# Varying a Nanobody Interface, Step by Step

The target is the mycothiol-dependent maleylpyruvate isomerase metal-binding domain-containing protein from Mycobacteriaceae.

Target sequence: MLDATYRAARGRIGALAAGLGDHQLRTPVPATPGWTVHDVLAHLVGGAADVLAGRLDGAPGDSWTGRHVAERRLRPIEELLDEWQRAAPAVESSLPQQHTGPNLAADAICHEADLHEALGLPRTDREHWQPFLDVMGYFPGRRLRDTATLVITDELGQEWRCGSGTSVTVLRADGYELLRGVFSRRSRRQIAAWDWSPEPLGQLVDGFGAFGPRDDDQPIPAG

Starting nanobody, numbered sequentially along the chain: QVQLQESGGGLVQAGGSLRLSCTTSGRTSSIKAMSWFRQAPGEEREFVGAIIVRVGITYYADSVKGRFTISRDNAKNTFYLQMNSLKTEDTAVYYCAAQIRTSRFEAEEFDYWGQGTQVTVSS

Predicted complex (target, then binder):
């Protein structure tokens, strides 16, 4: 399950990266400020290498991810993709029994979408990220308790409920946007602009993403 | 149906560590989330943490974040709670629970429960 998800994402990201020219590899990634497309690949490869080697000090924080980039930023993309391919069998076999450490499958799915948004590509296919919408029943309303109920629906009619309060807020949003928002890839303004009824409490908007909203508006790809 | 069995509880000194196990059996493929709850004498069950099974994403109560870690072993149908830096206020009966539908982390939203295992943290 997680191994199949990671393997497929690695294959798609690798194929995308292999086809990019130098200009595209130098494109800044808005969802990861300060990183280019090449840097995101460097992080994905470095994360796999570190998980395999047990080098998890500081993971998944900025010092850990920044080291992946610092170590690989000057290497040709072809060398990074080769490193990733060599590590893949061992990393993928470990994922079903992962005891601790970063969620490499979630990381790959999230960064694939980051790359598509940076490069102006269409959104990734729903089948690839649909399982990650399972977080909608937990993260957006994680602090509500009995103060409110949040009902979230997507364009396919899937529904998630958070909280147990008598005051009900309804959010209707595109499933891709819900995914991006919950992984902190949308700004406060973008989240607040979704179809809320009634207007959301600020804490619902600020608490939607796992790490809060982005400071700047993010590119939204065509559906 | 799903059956849950906790093990690994016991007496431990403050600052120490303990690992709880939750073995699952039956229709385990129907499980969407696994959670740990705890209950001290005279109190309501308190959410400790959860793992969303399909995607491996975890969430923890603020009181245990950074000290407790949930993990799984699919080959053994077992979920774990690693408890480090234990405090006397962690003393409780610990329960594992399973949801077959994704929902909020409230006890009434969990479909199956284990019998509980006692954890006692001495000063």
């Amino acid at each position: 399950m997680l191994d199949a998800t990671y393997r497929a994402a690695r294959g798609r990201i690798g194929a995308l990266a292999a086809g990019l020219g130098d200009h595209q590899l130098r494109t800044p990634v808005p969802a990861t400020p300060g990183w280019t497309v090449h840097d995101v690949l460097a992080h994905l490869v470095g994360g796999a290498a570190d998980v395999l080697a047990g080098r998890l000090d500081g993971a998944p924080g900025d010092s850990w991810t920044g080291r992946h980039v610092a170590e690989r930023r000057l290497r040709p993309i072809e060398e990074l993709l080769d490193e990733w391919q060599r590590a893949a069998p061992a990393v993928e076999s470990s994922l079903p029994q992962q005891h601790t450490g970063p969620n490499l499958a979630a990381d790959a799915i999230c960064h694939e979408a980051d790359l598509h948004e940076a490069l102006g590509l269409p959104r990734t296919d729903r089948e690839h990220w649909q399982p990650f919408l399972d977080v909608m029943g937990y993260f957006p309303g994680r602090r509500l308790r009995d103060t409110a109920t949040l009902v979230i629906t997507d364009e396919l009619g899937q529904e998630w409920r958070c909280g147990s309060g008598t005051s009900v807020t309804v959010l209707r949003a595109d499933g891709y946007e819900l995914l991006r928002g919950v992984f902190s890839r949308r700004s406060r303004r973008q989240i607040a602009a979704w179809d809320w009824s009634p207007e959301p409490l600020g804490q619902l908007v600020d608490g939607f993403g796992a790490f809060g909203p982005r400071d700047d508006d993010q590119p939204i790809p065509a559906g | 149906q799903v059956q849950l069995q906790e093990s690994g509880g016991g007496l431990v000194q403050a600052g120490g560590s303990l690992r709880l196990s939750c073995t699952t059996s039956g229709r385990t493929s129907s499980i969407k989330a696994m959670s740990w709850f705890r209950q001290a004498p005279g109190e309501e069950r308190e959410f400790v943490g959860a793992i969303i099974v399909r995607v491996g994403i975890t969430y923890y109560a603020d009181s245990v974040k950074g000290r407790f870690t949930i993990s799984r072993d699919n080959a053994k149908n077992t979920f774990y709670l690693q408890m480090n830096s234990l405090k006397t206020e962690d003393t409780a009966v610990y329960y594992c629970a399973a949801q077959i539908r994704t929902s909020r982390f409230e006890a009434e939203e969990f479909d199956y429960w284990g019998q509980g295992t006692q954890v006692t943290v001495s000063s």

All structures and binding effects described here come from computation, not from measurement.

## Step 1: Positions 56, 102 and 104

Under G to A at position 56, T to N at position 102 and R to S at position 104, the interface is predicted to become much stronger. In CDR2, A56 keeps the backbone hydrogen bond to target N103 and adds packing against target H99. In CDR3, N102 gains a hydrogen bond to target D134 and reaches target W160.

S104 gives up the arginine's contacts with target G163 and S164 but forms backbone hydrogen bonds with target G137 and R161, while binder S103 also bonds to the R161 backbone. The loop may fit more closely, though no single replacement can take the credit. This variant becomes the template, the design on which further replacements are made.

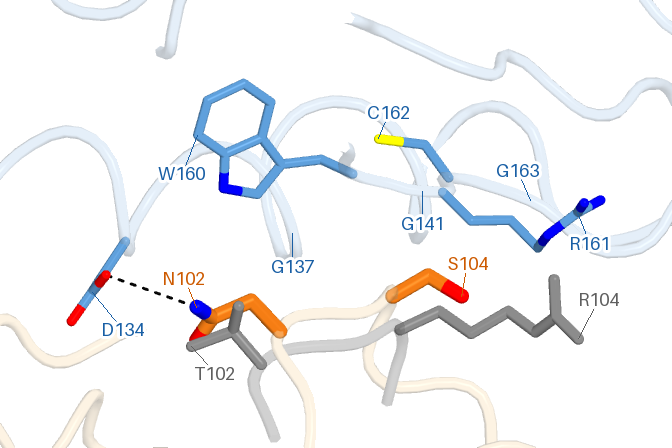
Positions 104 (R to S) and 102 (T to N) near target D134, G137, W160 and R161, with old side chains gray, new ones orange and target residues blue. Dashes in these pictures mark polar contacts in a single prediction; a bond that most other predictions lack is treated as absent in the text.

## Step 2: Position 54

With R to V at position 54, predicted engagement with the target fades. Binder R54 forms a salt bridge with target D134 and rests against target P131. The short, uncharged valine only grazes them, which probably explains the loss. The template keeps R54.

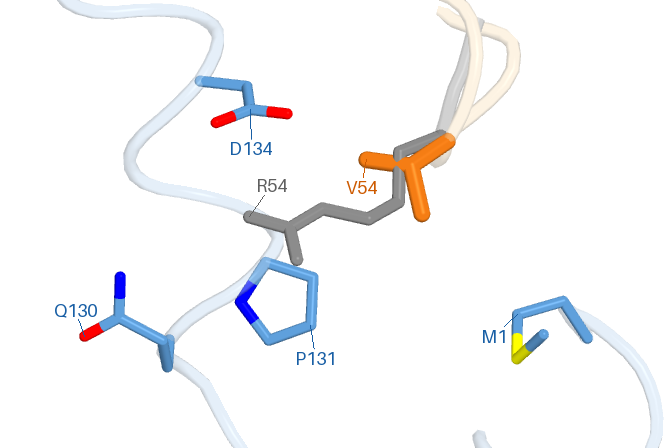
R to V at position 54, beside target M1, P131 and D134.

## Step 3: Positions 55, 102 and 104

Introduced into the template, V to I at position 55, N to D at position 102 and S to T at position 104 produce a large loss in predicted binding. I55 preserves the valine's contacts, but D102 puts a negative charge beside target D134. Binder positions 103 and 104 also lose their hydrogen bonds to the target backbone. Repulsion and a loosened CDR3 may outweigh the packing gained elsewhere, and the template stands.

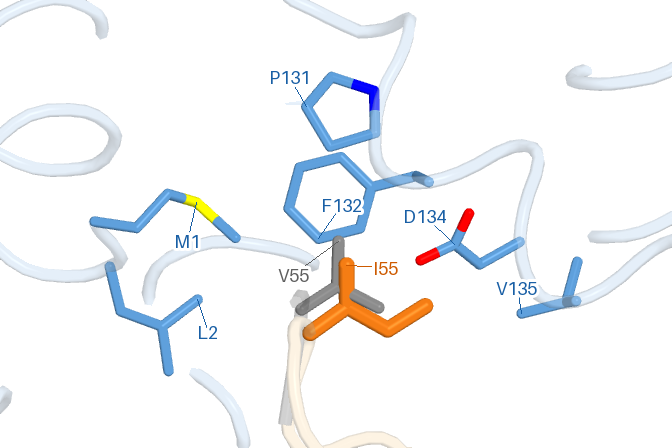
V to I at position 55, near target P131 and F132.

## Step 4: Positions 56, 102 and 106

Here is the call for A to T at position 56, N to D at position 102 and E to I at position 106: predicted binding is down. T56 trades packing on target H99 for target L2. D102 makes no lasting contact, I106 leaves target R145, and binder S103 loses its bond to target R161. A weaker CDR3 hold is a plausible cause, and nothing carries forward.

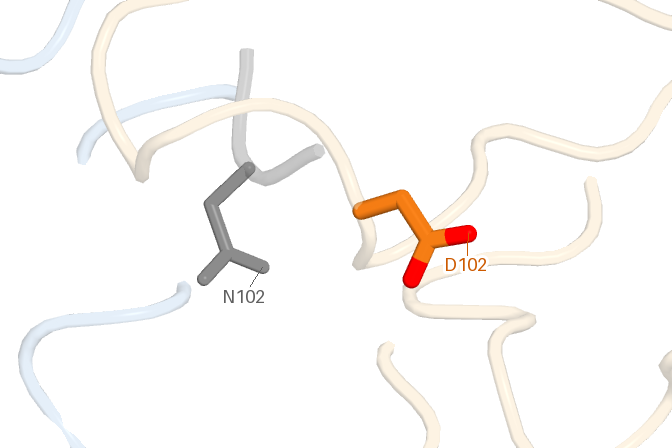
N to D at position 102, with the old binder laid onto the new pose and no target residue near enough to draw.

## Step 5: Positions 54, 105 and 106

Under R to V at position 54, F to M at position 105 and E to W at position 106, the interface is expected to weaken. M105 still lies against target Y138, and W106 against target R145. Target D134, however, loses both its salt bridge and its hydrogen bond with binder N102. Valine alone was already unfavorable, so the other replacements need not be at fault. The template is unchanged.

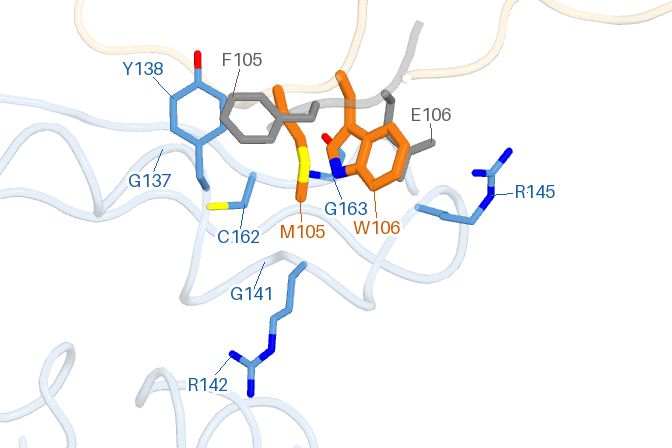
E to W at position 106 and F to M at position 105, near target Y138 and R145.

## Step 6: Positions 55, 57 and 105

With V to T at position 55, I to T at position 57 and F to L at position 105, modelled engagement fades sharply. In the template, V55 and I57 cover the nonpolar target residues P131, F132 and V135, and F105 meets target Y138. Threonine's hydroxyl may suit that patch poorly, but the variant cannot be placed reliably, so its contacts offer no explanation. It is set aside.

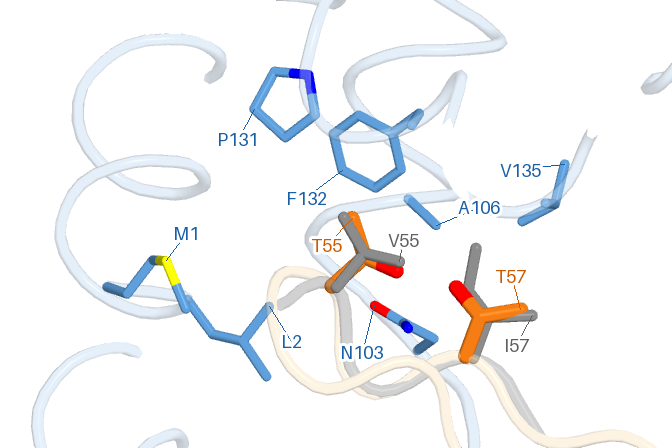
V to T at position 55 and I to T at position 57, with target P131, F132 and V135.

## Step 7: Positions 54, 102 and 104

In the template, R to S at position 54, N to R at position 102 and S to F at position 104 produce a large computed loss in binding. S54 hydrogen-bonds to target D134, R102 takes over the salt bridge, and F104 packs broadly, including against target M136 and G141.

Yet the backbone bonds from position 104 disappear, as does binder E106's contact with target R145. The new contacts apparently cannot make up for the old, and the template stays.

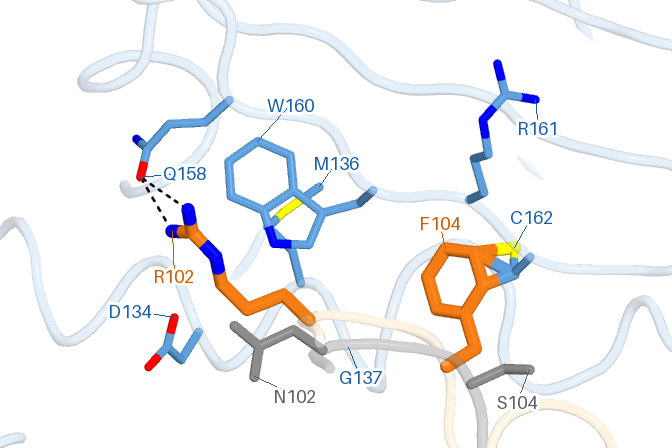
S to F at position 104 and N to R at position 102, near target D134, G137, W160 and R161.

## Step 8: Position 57

The call for I to F at position 57 is that predicted binding is up. In CDR2, the isoleucine touches target F132 and V135. Phenylalanine keeps both and extends to target A106 and F183, suggesting that its ring fills this hydrophobic patch more fully. This variant becomes the template.

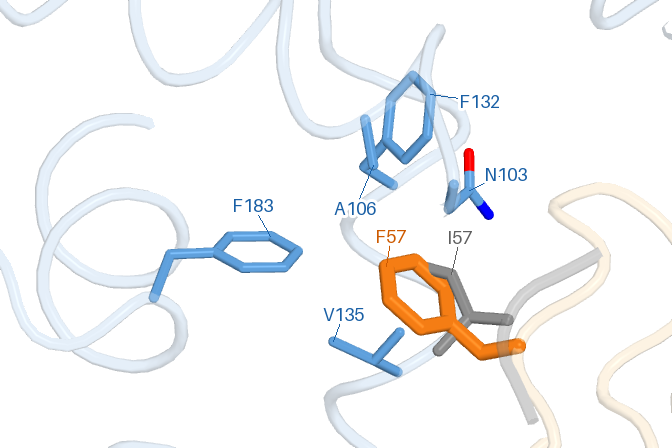
I to F at position 57, among target A106, F132, V135 and F183.

## Step 9: Position 54

Under R to M at position 54, the modelled interface becomes weaker. Methionine retains the arginine's contact with target M1 but loses target P131 and the salt bridge to target D134. Length without positive charge seems insufficient, so R54 remains.

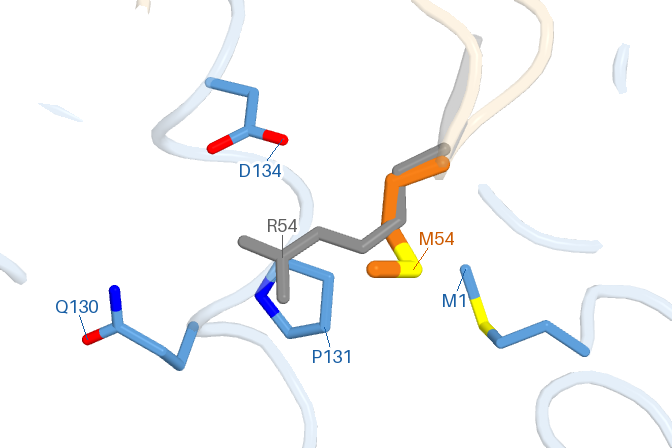
R to M at position 54, beside target M1, P131 and D134.

## Step 10: Positions 55, 57 and 103

With V to F at position 55, F to W at position 57 and S to E at position 103, engagement is predicted to fall steeply. Larger rings could crowd the patch around target F132, and glutamate lacks the hydroxyl that serine offers the backbone of target R161. These ideas remain guesses, because the variant's position on the target is uncertain. The template is retained.

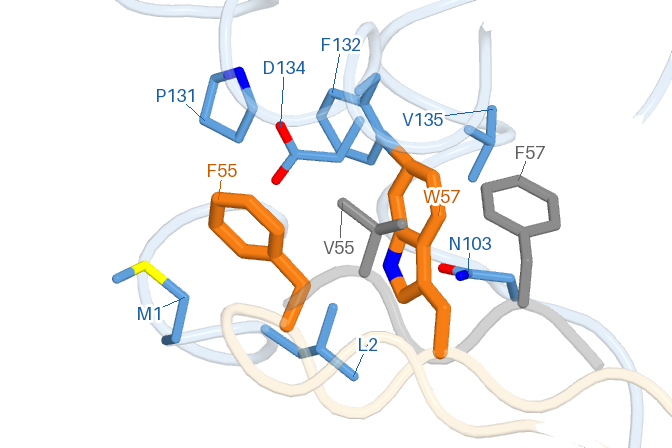
F to W at position 57 and V to F at position 55, with target P131, F132 and V135.

## Step 11: Positions 54, 57 and 59

Introduced together, R to M at position 54, F to L at position 57 and Y to I at position 59 produce a large drop in expected binding. I59 keeps the tyrosine's contact with target Y138, but M54 forfeits the salt bridge and L57 only brushes target N103 and V135. Those CDR2 losses probably add up, and none of the replacements is kept.

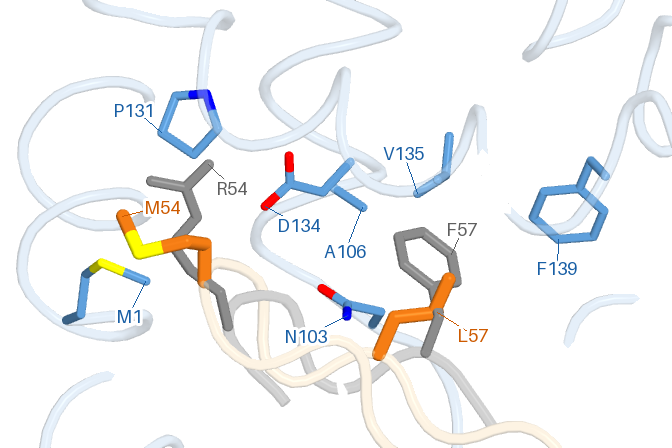
F to L at position 57 and R to M at position 54, near target A106, P131, D134 and V135.

## Step 12: Positions 58, 102 and 105

For T to I at position 58, N to T at position 102 and F to P at position 105, the call is that predicted binding is flat. Binder position 58 hardly engages the target either way. T102 still touches target D134 but loses the hydrogen bond, and binder S104 loses its bond to target G137.

Meanwhile, P105 keeps target Y138 and adds target R142, and binder A33, A50 and I52 close in on Y138. Gains and losses may cancel, and the template stands.

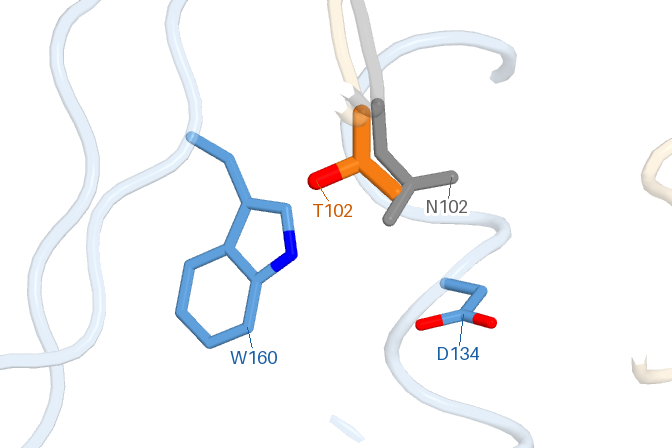
N to T at position 102, beside target D134 and W160.

## Step 13: Position 106

Under E to D at position 106, the interface is expected to become neither stronger nor weaker. The shorter side chain no longer rests on target R145, suggesting that this contact matters little. The template keeps E106.

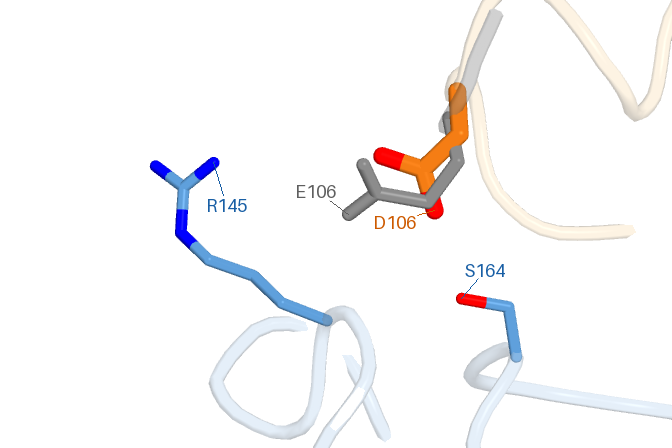
E to D at position 106, near target R145 and S164.

## Step 14: Position 103

With S to L at position 103, predicted engagement fades sharply. Leucine leans against target D134 but cannot reproduce serine's hydrogen bond to the backbone of target R161. This part of CDR3 seems to need a small polar side chain, and S103 stays.

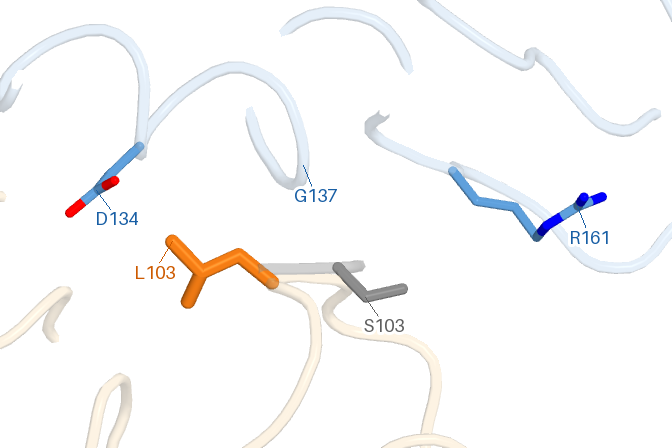
S to L at position 103, among target D134, G137 and R161.

## The resulting design

The best design overall is the template from step 8. It carries G to A at position 56, I to F at position 57, T to N at position 102 and R to S at position 104. Its predicted binding is far better than that of the starting nanobody, and its interface is modelled with confidence.

Final sequence: QVQLQESGGGLVQAGGSLRLSCTTSGRTSSIKAMSWFRQAPGEEREFVGAIIVRVAFTYYADSVKGRFTISRDNAKNTFYLQMNSLKTEDTAVYYCAAQIRNSSFEAEEFDYWGQGTQVTVSS

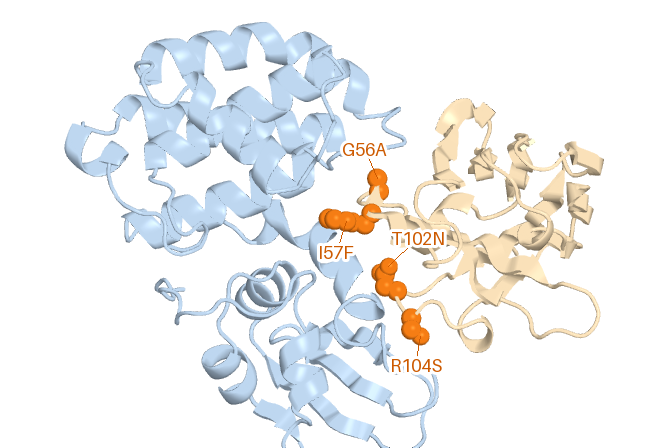
The whole final complex, with the target pale blue, the binder pale orange and side chains that differ from the start as orange spheres.

## What the predictions favor

In CDR2, the predictions favor a positive R54 paired with target D134, a compact nonpolar V55 against target P131 and F132, and an aromatic F57 spanning target A106, F132, V135 and F183.

In CDR3, they favor a neutral polar residue at position 102 beside target D134, with small serines at positions 103 and 104 bonding to the target backbone. Position 105 appears to tolerate other nonpolar side chains that keep contact with target Y138, and position 106 accepts either acidic residue.

Single replacements argue against valine or methionine at position 54 and leucine at position 103. Combined replacements warn, less conclusively, against a negative charge at position 102, added bulk at position 104, and polar or oversized side chains at positions 55 and 57.